Target, a DUF2158 domain-containing protein from Janthinobacterium (possibly one domain of a longer chain): MKQFHEGDIVRVKCGGPAMTVLCIDGDYFPEEENRTAVFCVYEKDQFLFEQAYPECALDIVRYEDA
Starting binder, a 90-residue minibinder: SIEQLAQEIQQQLEQQLEQIVEEAEENGGRLPEPTRQVRAQGHTFTLEVNFAQVKAKSPAEARRKRRRRQRGLIRVIVRLILERLARQQQ

Modelled complex:
Amino acid sequence: MKQFHEGDIVRVKCGGPAMTVLCIDGDYFPEEENRTAVFCVYEKDQFLFEQAYPECALDIVRYEDA
Amino acid sequence: SIEQLAQEIQQQLEQQLEQIVEEAEENGGRLPEPTRQVRAQGHTFTLEVNFAQVKAKSPAEARRKRRRRQRGLIRVIVRLILERLARQQQ
């Protein structure tokens, strides 16, 4: 059962901005045990930054949308 | 209505992002500029153009991955624009 879904608000466990999950790619790290990447985006000063994280690096953050 | 406005924003963004993706596909998944801008409802956002590059085993898989990221990105930008418009209406 997937832990994250598109549209979820998440944060890197060790700290960082709240981010929105764009999509999940279950075959992104083909040579690793944890193959799934969670693509996240956050906005800063009109820039949108997208970055991929392994599932184990993220925590769910819940706010008014949940 | 909010729903009609969201749909208009989505359509505008889809057109702009599709042009970026088509350009990337013509250049083997690469673009010459590091960033691109999209605009809707008087708001401008700058995107780092890494969403057009995907790890894929085939052109069909690459297209599916790009479309998935594109859809997610549009959803985020629509939300940001609607939030900014709502603050302007206070």
């Amino acid at each position: 059962m997937k832990q994250f879904h598109e549209g979820d608000i998440v944060r890197v466990k060790c700290g960082g901005p709240a981010m929105t999950v764009l999509c999940i790619d279950g075959d992104y790290f083909p040579e690793e045990e944890n193959r799934t990447a969670v693509f996240c985006v956050y906005e800063k000063d009109q820039f949108l930054f997208e970055q991929a994280y392994p599932e184990c690096a993220l925590d769910i953050v819940r706010y008014e949308d949940a | 209505s909010i729903e009609q406005l969201a749909q208009e924003i989505q359509q505008q963004l889809e057109q702009q992002l599709e042009q970026i993706v088509e350009e990337a596909e013509e250049n083997g998944g690469r673009l010459p500029e590091p960033t691109r801008q999209v605009r809707a409802q008087g708001h401008t956002f700058t995107l780092e153009v890494n969403f057009a590059q995907v790890k894929a085993k085939s052109p069909a898989e690459a297209r599916r991955k790009r479309r998935r990221r594109q859809r997610g990105l549009i959803r985020v930008i629509v939300r940001l624009i609607l939030e900014r418009l709502a603050r302007q209406q206070q």

The target site is mostly strand. Thr20, Leu22, Cys23, Asp25, Phe39, Val41, Tyr42, Glu43, Phe47, Leu48, Glu50 and Gln51 lie in strands, while Glu6, Asp27, Tyr28, Phe29, Gln46 and Glu64 lie in loops. It therefore offers nonpolar and aromatic surface edged with acidic side chains.

The binder meets it with its second strand, the loop that follows, and its second helix. In the strand, Phe45 rests against target Gln46 and Leu48, and Thr46 pairs backbone to backbone with the same two residues. In the helix, Lys65, Arg69, Arg75 and Arg84 form salt bridges with target Asp25, Glu50, Glu6 and Glu43, while Val76 and Ile77 cover Thr20, Val41 and Leu48.

Every structure and every ranking here is computed; no experiment has tested them. Each candidate is compared with the template, the best design so far, and replaces it only if it ranks higher.

## Trial 1: Arg68Asn/Arg69Val

This candidate changes two neighbours in helix 2, Arg68Asn and Arg69Val, and is a better predicted binder than the starting design. It becomes the template. Residue 68 touches target Cys23 before and after. Arg69 lies against Cys23 and Phe39 and forms a salt bridge with Glu50; Val69 keeps only Phe39. Elsewhere, binder Glu48 gains a backbone-to-backbone hydrogen bond with target Glu50. Nonpolar valine probably suits aromatic Phe39, but the two swaps come together and neither can be credited alone.

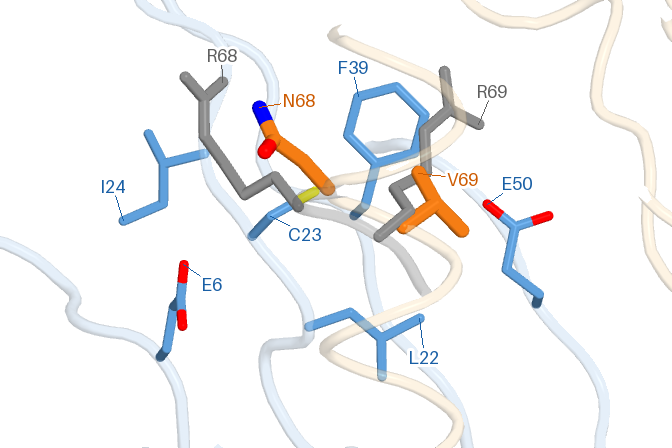
Close-up of Arg68Asn/Arg69Val with target Glu6, Leu22, Cys23, Ile24, Phe39 and Glu50; the old side chains are gray, the new ones orange and the target's residues blue. Dashes in these pictures mark polar contacts in a single prediction; the description keeps to bonds found in a majority of the models.

## Trial 2: Leu80Ile/Arg84Leu

Two swaps further along helix 2, Leu80Ile and Arg84Leu, leave the candidate about level with the template, which stays. Residue 80 makes only slight contact with target Glu43 and Leu48 in either form. Arg84 has a salt bridge with Glu43, and Leu84 has no steady contact at all. Binder Glu48 now leans on Phe47 but loses its backbone hydrogen bond with Glu50. The Arg84 salt bridge may therefore add little to predicted binding, unless the other changes offset its loss.

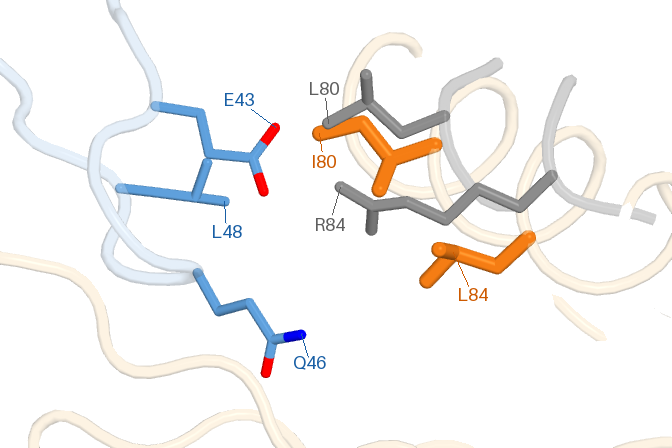
Close-up of Leu80Ile/Arg84Leu with target Glu43, Gln46 and Leu48.

## Trial 3: Ile77Tyr/Arg84His

With Ile77Tyr and Arg84His, both in helix 2, the candidate ranks far lower, and the template is kept. Tyr77 still lies against target Leu48, as Ile77 does. His84 loses the salt bridge with Glu43, and binder Glu48 loses its contact with Phe49 and its backbone hydrogen bond with Glu50. Since Trial 2 gives up the same salt bridge without a drop, Tyr77 is the likelier problem: it is bulkier and more polar than isoleucine. The pairing leaves that unproven.

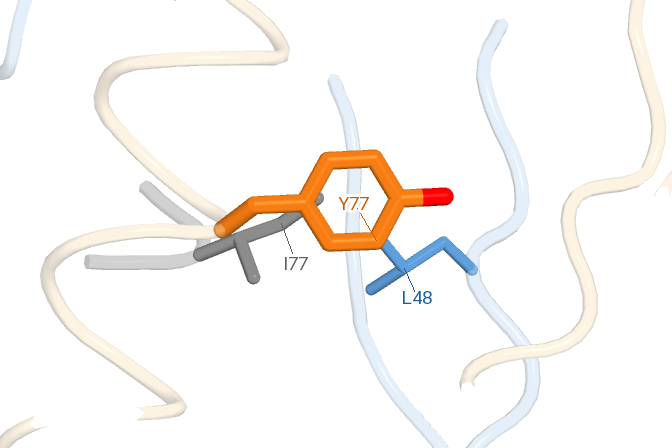
Close-up of Ile77Tyr with target Leu48.

## Trial 4: Arg87Glu

A single swap near the end of helix 2, Arg87Glu, reverses a charge and makes almost no difference to predicted binding. The template stays. Neither Arg87 nor Glu87 has a steady contact with the target, so the likely reason is simply that this position lies outside the interface.

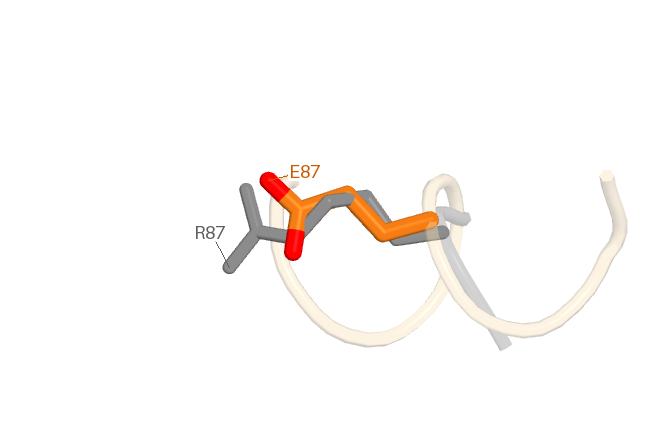
Close-up of Arg87Glu, with no target residue near enough to be drawn.

## Trial 5: Leu73Lys/Leu80Gln

Here two leucines of helix 2 become polar, Leu73Lys and Leu80Gln, and the candidate falls far behind in the prediction. The template stands. Leu73 lies against target Leu22 and Val41, whereas Leu80 only grazes Glu43 and Leu48. The new side chains are not placed reliably, so their contacts cannot be read. A charged lysine is probably a poor match for Leu22 and Val41, though the swap at 80 may share the blame.

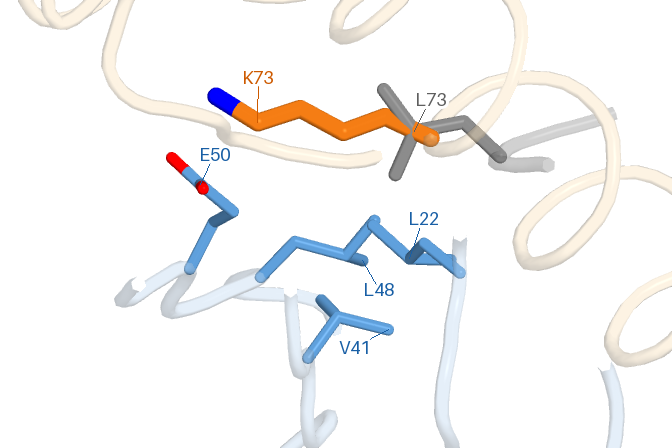
Close-up of Leu73Lys with target Leu22, Val41, Leu48 and Glu50.

## Trial 6: Val49Pro

Val49Pro, alone in the loop after strand 2, is predicted to boost binding, and this candidate becomes the template. Val49 only brushes target Glu50, and Pro49 has no steady contact. The changes lie around it. Phe45 now reaches Glu43, Val76 reaches Leu22, and the backbone of Lys55 hydrogen-bonds to Tyr28. In exchange, Glu48 loses backbone pairing with Leu48 and Glu50, and Gln53 loses a backbone hydrogen bond to Tyr28. With gains and losses this mixed, the contacts do not explain the improvement.

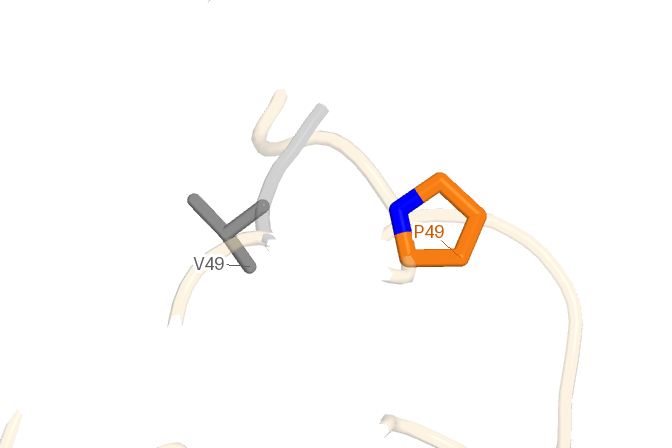
Close-up of Val49Pro, the old binder laid onto the new pose, with no target residue near enough to be drawn.

## Trial 7: Gln53Leu/Gly72Glu

The next candidate combines Gln53Leu in the loop with Gly72Glu in helix 2, and it is a far poorer predicted binder. The template is unchanged. Gln53 barely meets target Tyr28, and Leu53 does not meet it steadily. Gly72 grazes Leu22; Glu72 lies against both Leu22 and Glu6, bringing two negative charges together. Contacts from Lys65 to Asp25, Asn68 to Cys23 and Leu73 to Val41 disappear. Repulsion between Glu72 and Glu6 is a plausible cause, but the pair is not separated.

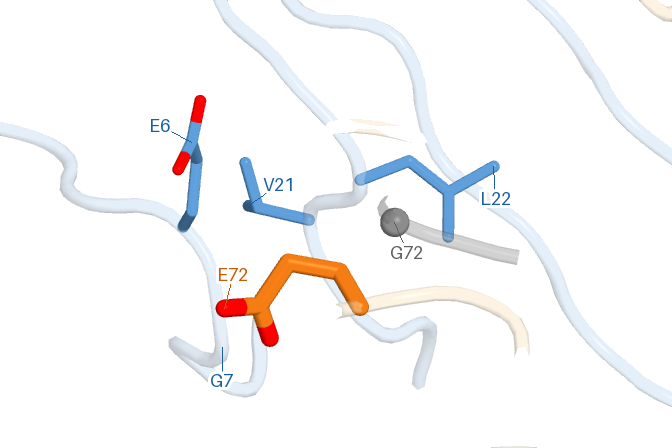
Close-up of Gly72Glu with target Glu6, Gly7, Val21 and Leu22.

## Trial 8: Glu48Pro/Phe51Leu/Asn68Arg/Arg75Pro

Four swaps arrive together: Glu48Pro and Phe51Leu in the loop, Asn68Arg and Arg75Pro in helix 2. Predicted binding diminishes sharply, and the template remains. Glu48 gives up a side-chain hydrogen bond to the backbone of target Glu50, though Pro48 touches Leu48, Phe49 and Glu50. Phe51's faint contact with Glu50 vanishes. Arg68 keeps Cys23 and adds a hydrogen bond to the backbone of Ile24. Pro75 loses the salt bridge with Glu6.

Elsewhere, Glu33 gains Phe47 and Arg84 gains Gln46, while Phe45 loses Leu48, Val54 loses Phe39 and Val76 loses Leu22. Uncharged proline cannot replace arginine beside Glu6, which may contribute, but no single swap can be blamed.

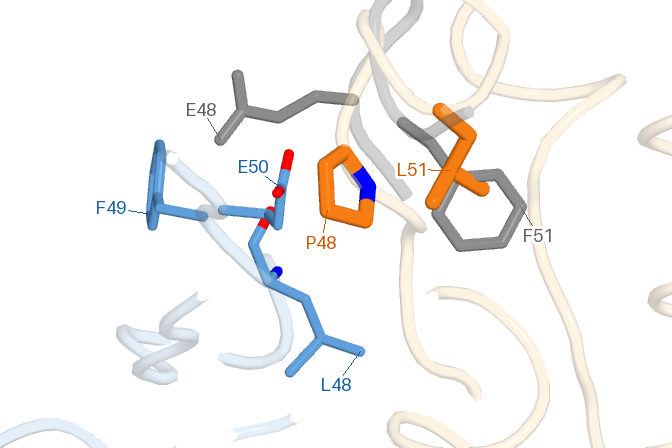
Close-up of Glu48Pro/Phe51Leu with target Leu48, Phe49 and Glu50.

## Trial 9: Arg75Gly/Leu80Ala

Arg75Gly and Leu80Ala trim two helix 2 side chains, and the candidate ranks far below the template, which is retained. Arg75 forms a salt bridge with target Glu6, and Leu80 rests on Glu43. The new residues are not placed with confidence, so their contacts stay unknown. Glycine has no side chain to answer Glu6's charge, which probably hurts, but alanine's smaller size at 80 could matter too.

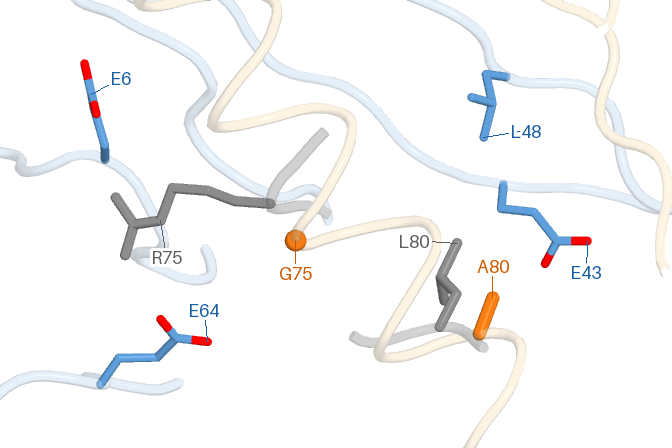
Close-up of Arg75Gly/Leu80Ala with target Glu6, Glu43, Leu48 and Glu64.

## Trial 10: Lys65His

Lys65His is a lone swap in helix 2, and it is enough to put the candidate far behind in the prediction. The template stays in place. Lys65 lies against target Asp25 and forms a salt bridge with it; His65 turns up against Phe39 instead. Lys55 loses both its contacts with Tyr28, and Val69 loses Phe39. Phe51 gains Val41 and Leu48, and the backbone of Ala52 gains a hydrogen bond to Glu50, yet these do not compensate. The lost charge pairing with Asp25 is the likeliest reason.

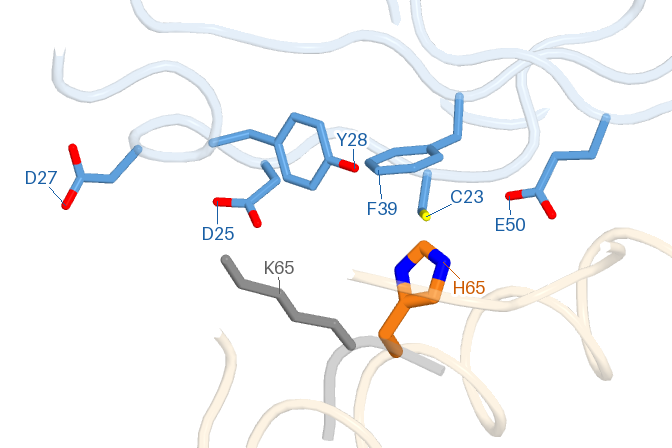
Close-up of Lys65His with target Cys23, Asp25, Asp27, Tyr28, Phe39 and Glu50.

## Trial 11: Leu47Gln

Another single swap, Leu47Gln in strand 2, gives a poorer predicted binder, so the template holds. Leu47 rests against target Leu48, while Gln47 scarcely meets it. Arg79 gains a hydrogen bond to Thr20, but the backbone of Lys55 loses its hydrogen bond to Tyr28. Polar glutamine is probably a weaker partner than leucine for nonpolar Leu48.

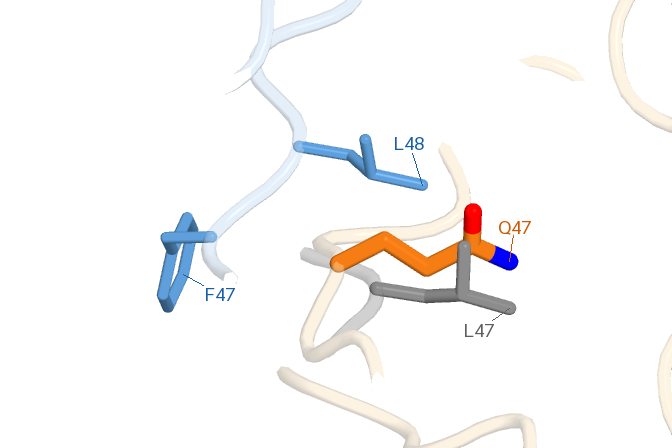
Close-up of Leu47Gln with target Phe47 and Leu48.

## Trial 12: Pro32Asn/His43Phe/Val76Trp/Ile77Leu

This candidate carries four swaps, Pro32Asn in a loop, His43Phe in strand 2, and Val76Trp and Ile77Leu in helix 2. It comes out ahead and becomes the template. Residues 32 and 43 have no steady target contact before or after, and residue 77 lies against Leu48 in both forms. Val76 covers Thr20, Leu22 and Val41. Trp76 keeps all three, adds Tyr42, Glu43 and Leu48, and hydrogen-bonds to Thr20.

Asn68 loses Cys23 and Leu73 loses Val41. The large aromatic side chain of Trp76 is the most visible source of the gain, though the four swaps are not tested apart.

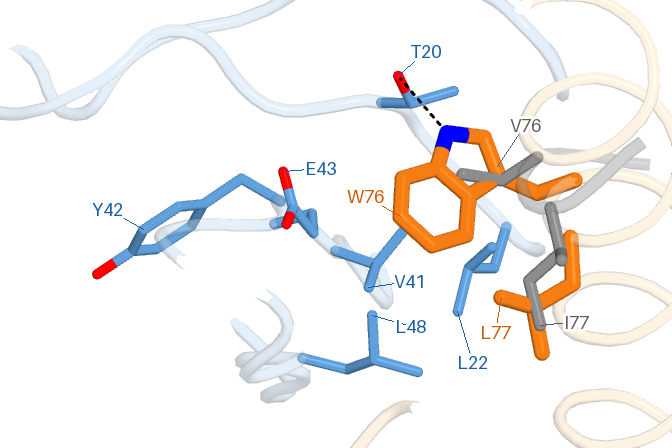
Close-up of Val76Trp/Ile77Leu with target Thr20, Leu22, Val41, Tyr42, Glu43 and Leu48.

## Trial 13: Leu47Val/Asn50Lys/Val69Glu/Arg75Asn

The swaps are Leu47Val in strand 2, Asn50Lys in the loop, and Val69Glu and Arg75Asn in helix 2. Together they are predicted to diminish binding greatly, and the template is kept. Val47 meets target Leu48 more firmly than Leu47 does. Binder Asn50 hydrogen-bonds to target Glu50 through its backbone and to that residue's backbone through its side chain; Lys50 merely lies against it.

Glu69 still touches Cys23 and Phe39 but sits near Glu50, like charge to like. Asn75 replaces the salt bridge to Glu6 with a hydrogen bond. Phe51 loses its contacts with Glu50, and Val54 loses Phe39. Repulsion at 69 may weigh heavily, but four swaps share the result.

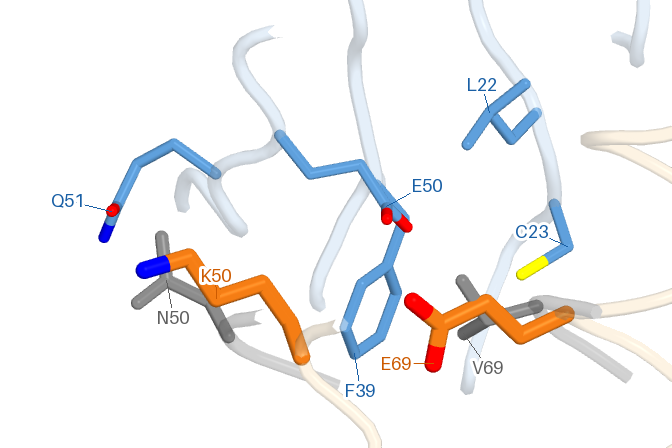
Close-up of Asn50Lys/Val69Glu with target Leu22, Cys23, Phe39, Glu50 and Gln51.

## Trial 14: Leu73Tyr

Leu73Tyr, a single swap in helix 2, ranks lower than the template, which therefore stays. Leu73 touches only target Leu22. Tyr73 touches Leu22, Val41, Leu48 and Glu50, and adds a hydrogen bond to Glu50. Leu47 also gains Leu48, while Trp76 loses its hydrogen bond to Thr20. On contacts alone the candidate looks richer, so they do not explain the result.

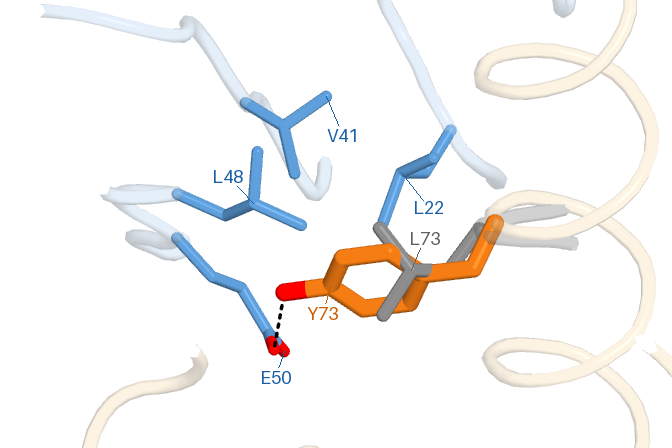
Close-up of Leu73Tyr with target Leu22, Val41, Leu48 and Glu50.

## Trial 15: Asn50Glu/Phe51Met/Glu61Lys/Arg79Val

Asn50Glu and Phe51Met alter the loop, Glu61Lys and Arg79Val alter helix 2, and the candidate ranks far lower. The template is unchanged. Glu50 of the binder loses both hydrogen bonds to Glu50 of the target. Met51 keeps contact with that residue but not the backbone hydrogen bond. Lys61 turns a like-charge approach to Asp27 into a salt bridge, while Val79 gives up a salt bridge with Glu64.

Leu47 gains Leu48 and Glu48 gains Phe49, but Lys55 loses its backbone hydrogen bond to Tyr28. An acidic residue at 50 is probably a poor match for an acidic neighbour. The effect of Lys61 alone stays hidden.

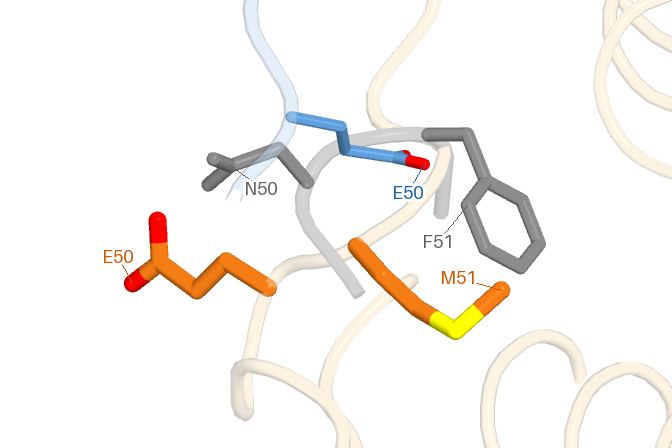
Close-up of Asn50Glu/Phe51Met, the old binder laid onto the new pose, with target Glu50.

## Trial 16: Glu48His/Trp76Ser

Glu48His in the loop joins Trp76Ser in helix 2, and the candidate is a far poorer predicted binder than the template, which remains. Glu48 only grazes target Glu50, whereas Trp76 covers Thr20, Leu22, Val41, Tyr42, Glu43 and Leu48. Neither new side chain is placed reliably. Serine is too small to cover what tryptophan covers, the likelier reason for the drop, although His48 is not ruled out.

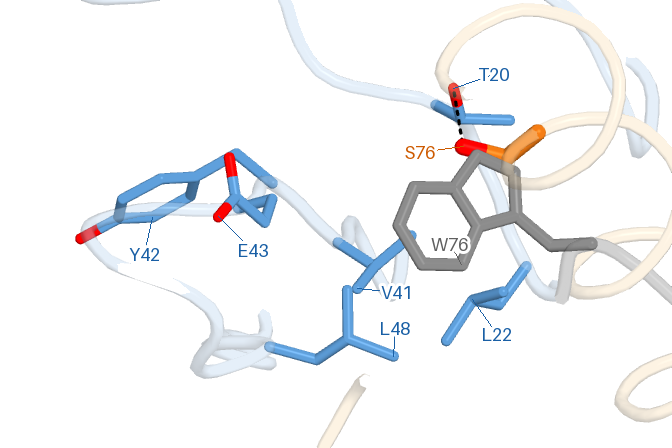
Close-up of Trp76Ser with target Thr20, Leu22, Val41, Tyr42, Glu43 and Leu48.

## Trial 17: Phe45Leu/Lys65Leu/Leu73Glu/Leu77Ala

Phe45Leu in strand 2 is combined with Lys65Leu, Leu73Glu and Leu77Ala in helix 2, and the candidate lands far behind. The template stands. Leu45 keeps target Leu48 but loses Glu43 and Gln46. Leu65 touches Asp25 and Phe39 without the salt bridge to Asp25 or the hydrogen bond to the backbone of Asp27. Glu73 meets Leu22 but comes close to Glu50, and Ala77 no longer reaches Leu48.

Arg64 gains a salt bridge with Asp25, Leu47 gains Leu48 and Asn68 gains Cys23. Asn50 and Phe51 each lose a hydrogen bond to Glu50, and Glu61 moves away from Asp27. Losing lysine's charge at 65 probably contributes, as in Trial 10, but the four effects cannot be divided.

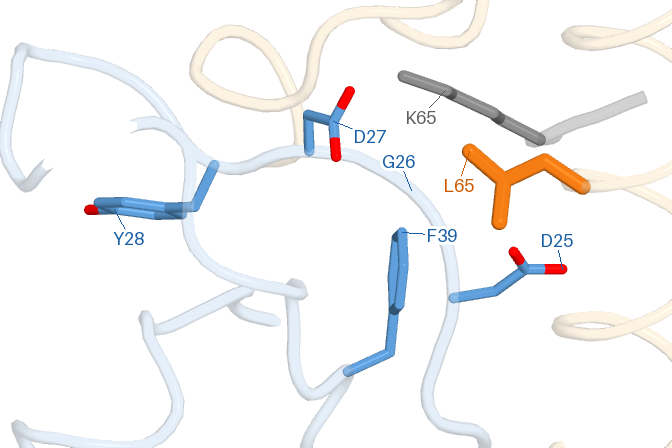
Close-up of Lys65Leu with target Asp25, Gly26, Asp27, Tyr28 and Phe39.

## The final design

The best design overall is the candidate from Trial 12, predicted to bind far better than the starting design. It carries Pro32Asn, His43Phe, Val49Pro, Arg68Asn, Arg69Val, Val76Trp and Ile77Leu.

Final binder: SIEQLAQEIQQQLEQQLEQIVEEAEENGGRLNEPTRQVRAQGFTFTLEPNFAQVKAKSPAEARRKRRNVQRGLIRWLVRLILERLARQQQ

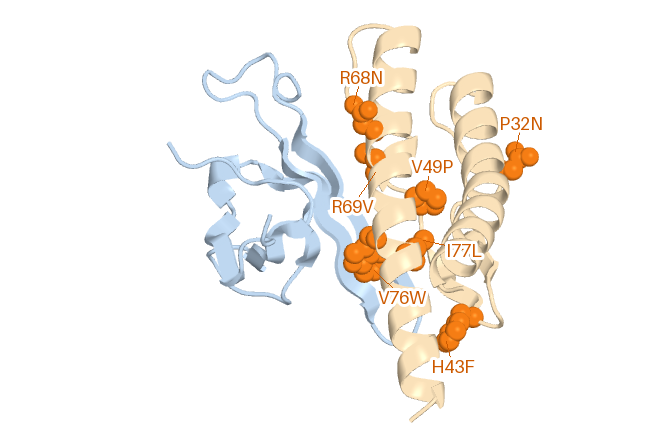
The whole final complex, with the target pale blue, the binder pale orange and the side chains that differ from the start shown as orange spheres.

## What this target wants from a binder

The predictions favor a nonpolar core with positive charges around it. At 76, a large aromatic side chain suits the patch from Thr20 to Leu48. At 73, leucine is preferred: tyrosine alone ranks lower, and the sets containing lysine or glutamate do far worse. Leucine also beats glutamine at 47. Leucine or isoleucine fits at 77, valine at 69 and phenylalanine at 45, though the evidence there comes from combined swaps.

Lysine at 65, facing Asp25, is the best-supported charge, since histidine alone costs a great deal. Arginine at 75, facing Glu6, is lost only in sets that rank far lower, so keeping it is prudent. Arginine at 84 looks less essential, and position 87 tolerates a reversed charge.

In the loop, proline at 49 helps by itself, and asparagine at 50 is worth keeping for its hydrogen bonds to Glu50. Above all, the predictions advise against new acidic side chains near Glu6 or Glu50, and against small or polar replacements where the helix covers Leu22, Val41 and Leu48. Lysine at 61, opposite Asp27, remains an open question until it is tried alone.